# Substitutions in a nanobody against a DUF6968 protein

The target is a DUF6968 domain-containing protein from Alphaproteobacteria.

Target sequence: MSDEIFIERIFESSDESITARFFRPTLAPGGEYQCRWVILWPARVQQLRAFGSDGVQALMLAMKSAHTELMESDLYKSGKLTYADQYDLDLPPSWGEGQLYVPPEPDGI

Starting nanobody, numbered sequentially along the chain: QVQLQESGGGLVQAGGSLRLSCAASGSISSFIYVGWYRQAPGKEREFVAAIYSEGLINYRDSVKGRFTISRDNAKNTVYLQMNSLKPEDTAVYYCAAGDTYFLDGVDYWGQGTQVTVSS

Predicted complex (target, then binder):
Amino acid sequence: MSDEIFIERIFESSDESITARFFRPTLAPGGEYQCRWVILWPARVQQLRAFGSDGVQALMLAMKSAHTELMESDLYKSGKLTYADQYDLDLPPSWGEGQLYVPPEPDGI
Amino acid sequence: QVQLQESGGGLVQAGGSLRLSCAASGSISSFIYVGWYRQAPGKEREFVAAIYSEGLINYRDSVKGRFTISRDNAKNTVYLQMNSLKPEDTAVYYCAAGDTYFLDGVDYWGQGTQVTVSS
């Protein structure tokens, strides 16, 4: 099944919904994992894909790319795109907005 | 098995209009999308327009504002209204349908209809 929906998130803009829909990560012919995903905009569909070394990485990269696409949209830039009534769309890398991993400081225990 | 049959192609002068039709043997609403591709001689087949089951529409950038895709579910037919035609629109136009949101996943192709735009 090439188009099995795995997870989705619905965003709001006035009376319209915008949906980011992610499909199950699958092994691609080249040996990497592919995560195909779409944004259903009010009038059009944007199709995209991400590749990772496993399904987790492919999905996380797809969610990061979806976050970028949403934030670059005119809807977001004009302040009209929300998730759960907030402008923070709660997609990666909103989780720990800086470096994901910072090595522990030996003196900073 | 679904069959797609195009019609409405022909010869038209630049700036003119044509309307293509694609009749389906099965319900077009059962596909995720139905759309149009074209292939000029010596070139790869390229996406033109698609209409999704939800009513959302994608266009190739070079045809936006000139072409309009529509469907009539009762007649099981998809249309491509082509206005302001240019010589570079000359191609065989194919109806296509897919059970996927991804336009590179065409499941069914029509036989094609020739569109020739003379300068």

Every structure and every effect on binding described here is predicted by computation, not measured.

The first design combines Y52I in CDR2 with F102H in CDR3, and it ranks lower than its parent, the starting nanobody. In the parent, Y52 rests on target V45 and hydrogen-bonds to Q47, while F102 lies against target D3, F23, R36, W37, V38 and Q47. Isoleucine cannot make that hydrogen bond, and histidine is smaller and more polar than phenylalanine. Either could matter, but the variant has no reliable pose to inspect.

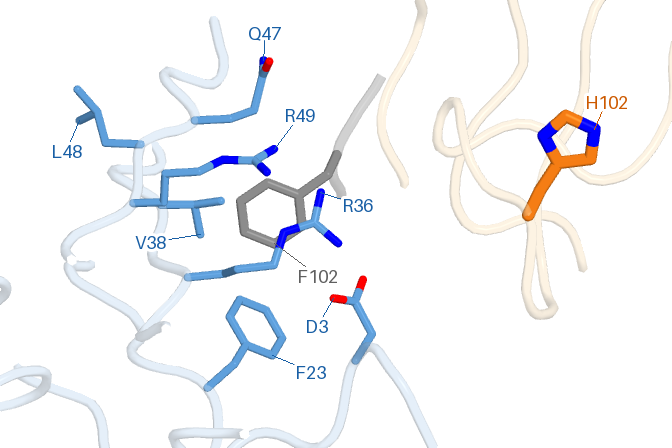
F102H overlaid on the parent's pose near target F23, R36, V38 and Q47, with the old side chain gray, the new one orange and target residues blue. These views use one predicted model apiece and draw its polar contacts as dashes; the discussion ignores those that don't recur across predictions.

N58Y, in CDR2, also ranks lower. N58 touches target V45 and hydrogen-bonds to its backbone. The new complex is uncertain, but tyrosine is plausibly too long to reach that strand the way a short amide does.

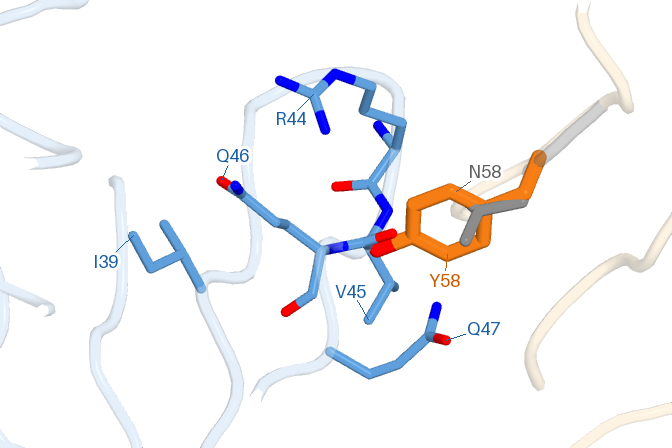
N58Y on the parent's pose, beside target R44, V45 and Q46.

With F102V, the design ranks below the parent. It cannot be placed on the target with confidence. A short, branched valine probably covers little of the strand surface that the phenyl ring spans.

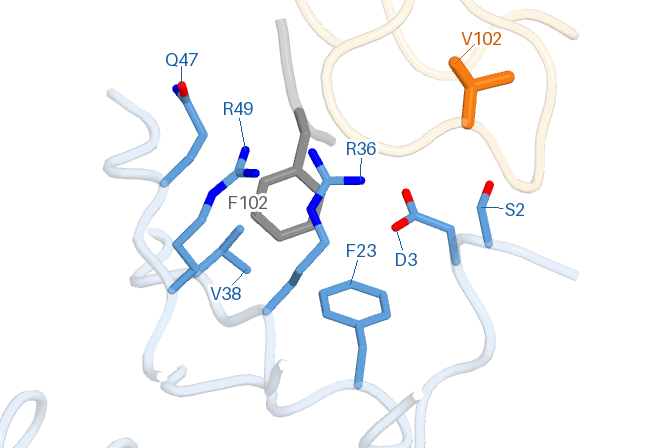
F102V on the parent's pose, with target F23, R36, V38 and Q47.

L56W with T100D leaves the ranking about the same. In CDR2, tryptophan keeps leucine's contacts with target L40, A43, R44 and V45 and adds a hydrogen bond to the backbone of W41. In CDR3, position 100 trades its hydrogen bond to target D3 for a salt bridge to R36. Meanwhile, binder D104 loses its own bridge to that arginine, and binder F102 loses touch with target D3. Gains and losses may cancel, and neither substitution is kept.

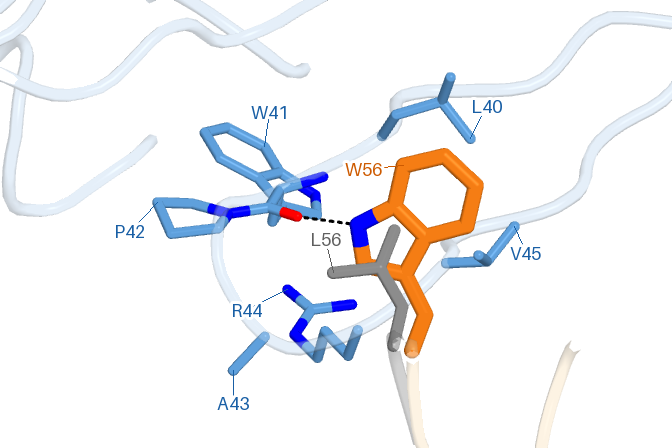
L56W beside target L40, W41, A43, R44 and V45.

F102W lowers the ranking. Tryptophan preserves the aromatic character, yet no dependable pose emerges. Its larger double ring may not fit where phenylalanine sits among target F23, R36 and V38.

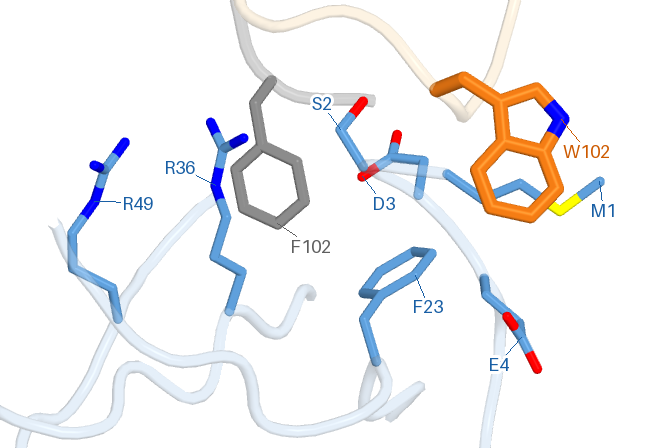
F102W on the parent's pose, near target D3, F23, R36 and R49.

The design carrying Y101F, in CDR3, ranks lower. Y101 leans on target L40 and hydrogen-bonds to R21, while its backbone bonds to target D3. The variant's placement is unresolved, but phenylalanine lacks only the hydroxyl, which suggests that the bond to R21 matters.

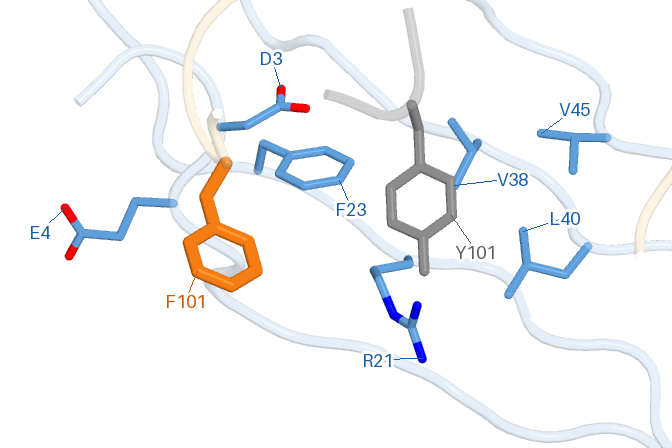
Y101F on the parent's pose, with target D3, R21 and L40.

N58M comes out below the parent. Methionine could in principle lie against target V45, but it has no amide to bond with the backbone there. With no trustworthy pose, that remains an inference, though it also fits N58Y.

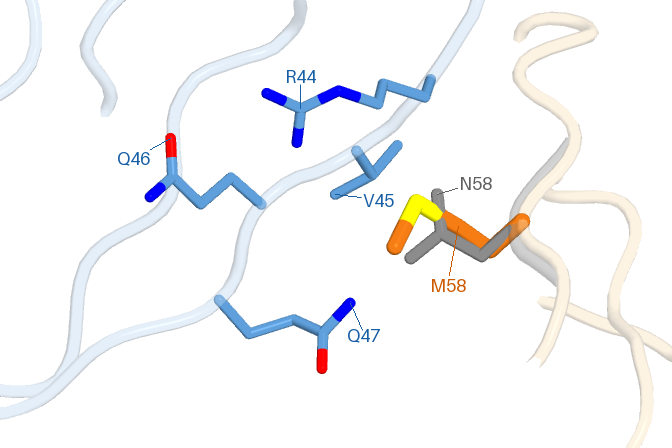
N58M on the parent's pose, beside target R44, V45 and Q47.

Together, L56S and Y101M rank lower. Serine offers less nonpolar surface to the target stretch from L40 to V45, and methionine gives up tyrosine's ring and the hydroxyl suited to target R21. The model settles on no clear arrangement, and the two effects cannot be separated.

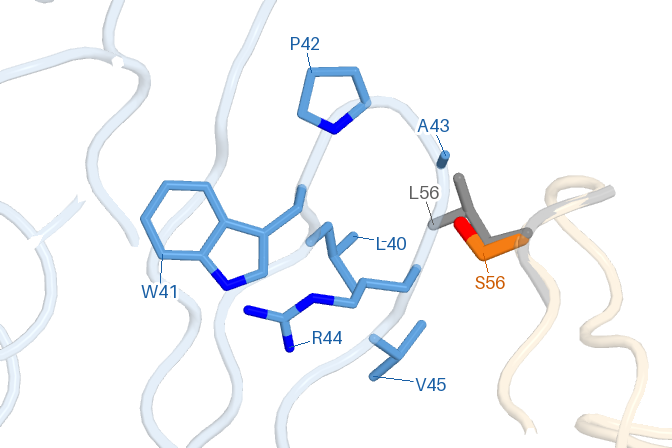
L56S on the parent's pose, near target L40, A43, R44 and V45.

Pairing Y101H with D104Q moves the design down the ranking. In the parent, D104 of CDR3 forms salt bridges with target R36 and R49, which neutral glutamine cannot do. Histidine may also fall short of target R21. Both explanations are tentative, since the complex is poorly defined.

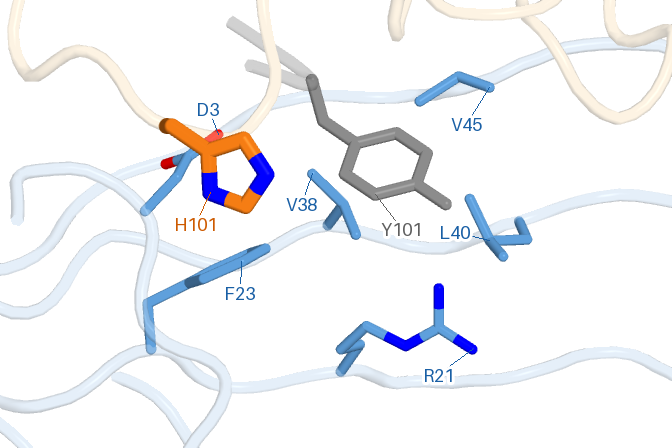
Y101H on the parent's pose, with target D3, R21 and L40.

L56P plus L103Y ranks lower as well. Proline shortens the side chain facing target L40 and A43 and constrains the backbone, while tyrosine adds bulk where L103 of CDR3 meets target Q47. No convincing pose shows which change is responsible.

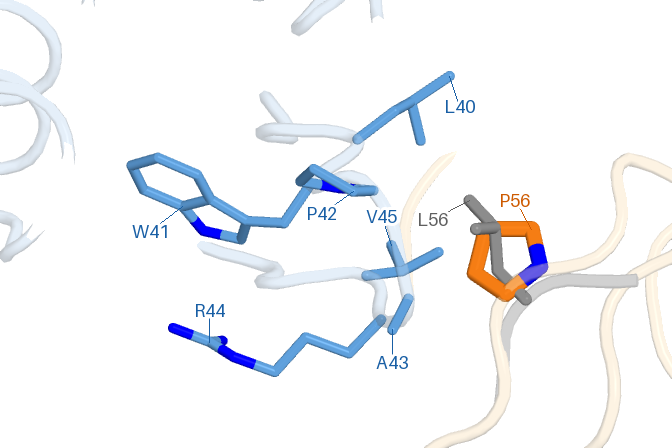
L56P on the parent's pose, beside target L40, A43, R44 and V45.

T100A and L103V together give a lower rank. Alanine removes the hydroxyl that can bond to target D3, and valine has less reach toward target Q47. Trimming both may loosen the predicted hold of CDR3, although the variant's contacts are too uncertain to read.

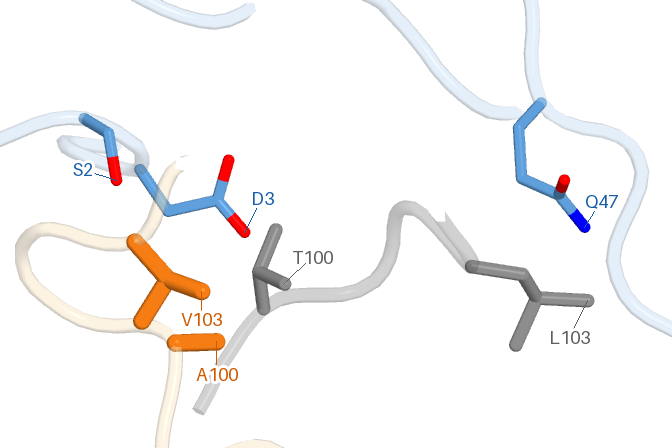
T100A and L103V on the parent's pose, with target S2, D3 and Q47.

G105E, in CDR3, ranks far higher and becomes the new parent. Glycine has no lasting contact with the target, whereas glutamate forms salt bridges with both R36 and R49. Binder D104 gives up its bridge to target R36, and binder F102 gains contact with target R49 while losing D3. The glutamate also lies near the like charge of target D3, but pairing with the arginines appears to outweigh any repulsion.

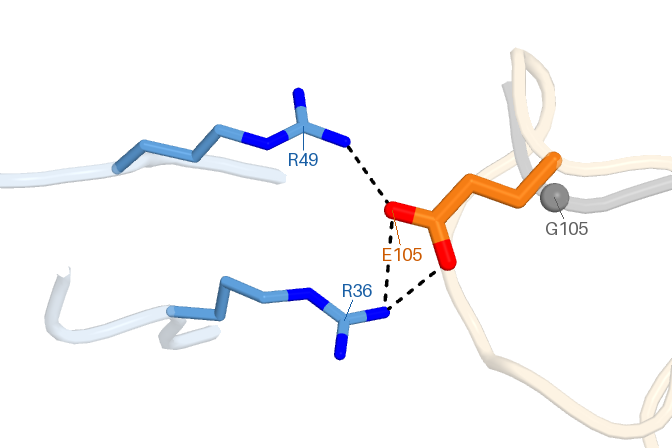
G105E with target R36 and R49.

On this parent, Y52I alone ranks far lower. Isoleucine still touches target V45, but the hydrogen bond to Q47 is gone. The backbone of binder L103 also loses its bond to target Q47, while that of binder Y101 gains one. Nonpolar contact alone seems unable to replace a tyrosine that both packs and bonds.

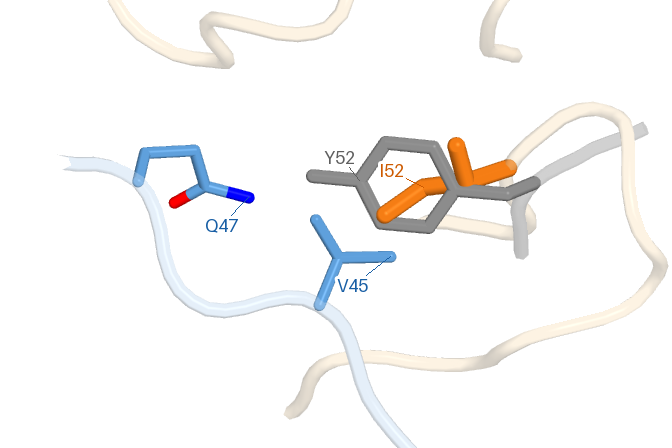
Y52I with target V45 and Q47.

F102M drops the design far below the parent. The ring it replaces touches target F23, R36, W37, V38, Q47, L48 and R49, and the variant finds no credible pose. Methionine is hydrophobic but flexible, so this result, alongside valine and tryptophan, suggests a need for a flat ring of phenylalanine's size.

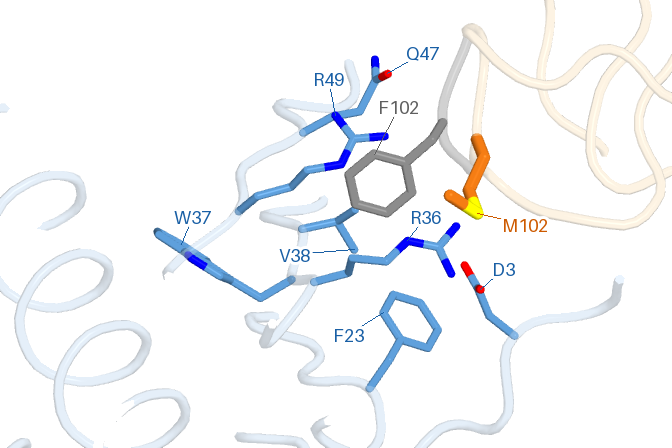
F102M on the parent's pose, among target F23, R36, W37, V38 and Q47.

Y33F with L56P ranks roughly level with the parent and is not carried forward. Position 33, in CDR1, makes no consistent target contact with either side chain. Proline keeps target R44 and V45 but lets go of L40 and A43. This tolerance hints that L103Y caused the earlier drop with L56P, though the parent now has E105, which may cushion the change.

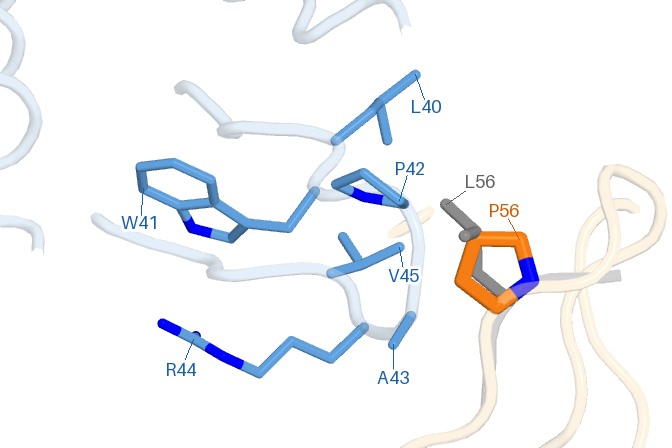
L56P beside target L40, A43, R44 and V45.

L56Q combined with D107G ranks higher, and both substitutions pass into the parent. Glutamine loses target L40, keeps A43, R44 and V45, and hydrogen-bonds to the backbone of W41. D107, in CDR3, only grazes target M1, and glycine makes no regular contact. Elsewhere, binder E105 now lies against target R36, and binder T100 loses its hydrogen bond to target D3. An amide plausibly suits the backbone of this target loop, but tryptophan bonded there too in a design that gained nothing, and neither substitution is tested alone.

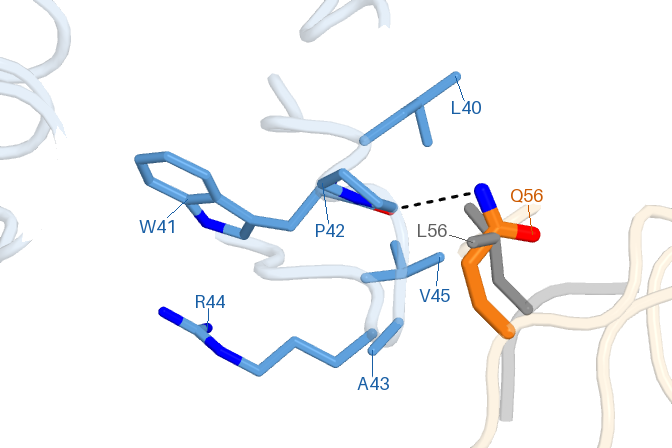
L56Q beside target W41, A43, R44 and V45.

The ranking falls sharply with I57M and Y101Q. In the parent, I57 of CDR2 shares a backbone-to-backbone hydrogen bond with target A43, and Y101 bonds to target R21 while covering L40 and V45. Methionine could keep a backbone bond, so losing the tyrosine is the likelier cause, but there is no reliable structure to check.

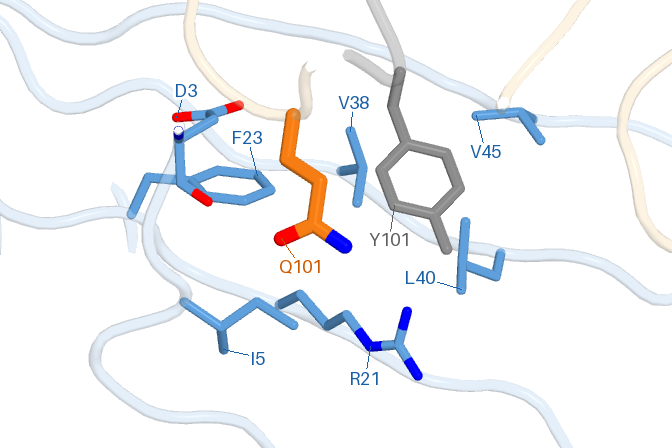
Y101Q on the parent's pose, with target R21, L40 and V45.

E105S ranks lower than the parent. Serine only brushes target R36, and the salt bridges to R36 and R49 disappear. This suggests that the benefit of G105E comes from glutamate's charge and reach, beyond simply replacing a glycine.

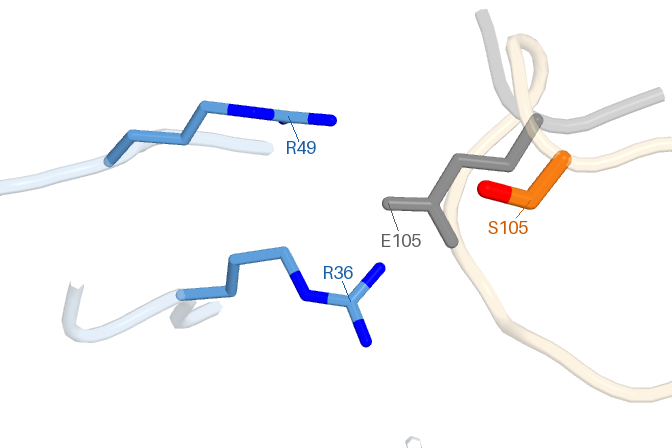
E105S with target R36 and R49.

The best design overall carries L56Q, G105E and D107G. It ranks far higher than the start, and its predicted interface is moderately confident.

Final sequence: QVQLQESGGGLVQAGGSLRLSCAASGSISSFIYVGWYRQAPGKEREFVAAIYSEGQINYRDSVKGRFTISRDNAKNTVYLQMNSLKPEDTAVYYCAAGDTYFLDEVGYWGQGTQVTVSS

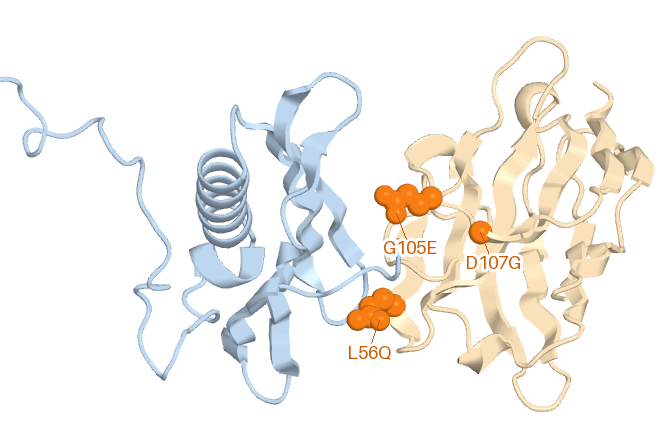
The whole final complex, with the target pale blue, the binder pale orange and the side chains that differ from the start as orange spheres.

The predictions favor a binder that meets the target's strands with CDR3 and the stretch from W41 to Q47 with CDR2. The clearest gain comes from glutamate at binder position 105, which reaches target R36 and R49 while binder D104 also pairs with R49. Nearby, they favor phenylalanine at 102 over target F23 and V38, tyrosine at 101 to bond with target R21, tyrosine at 52 for target V45 and Q47, and asparagine at 58 for the backbone of target V45.

Binder position 56 appears more forgiving, with glutamine favored in combination with glycine at 107. The case for keeping binder T100, L103 and D104 is less direct, because they change only in paired substitutions. The predictions argue against resizing or removing the ring at 102, stripping the hydrogen-bonding groups from 52 and 101, replacing the short amide at 58, or leaving a small neutral residue at 105.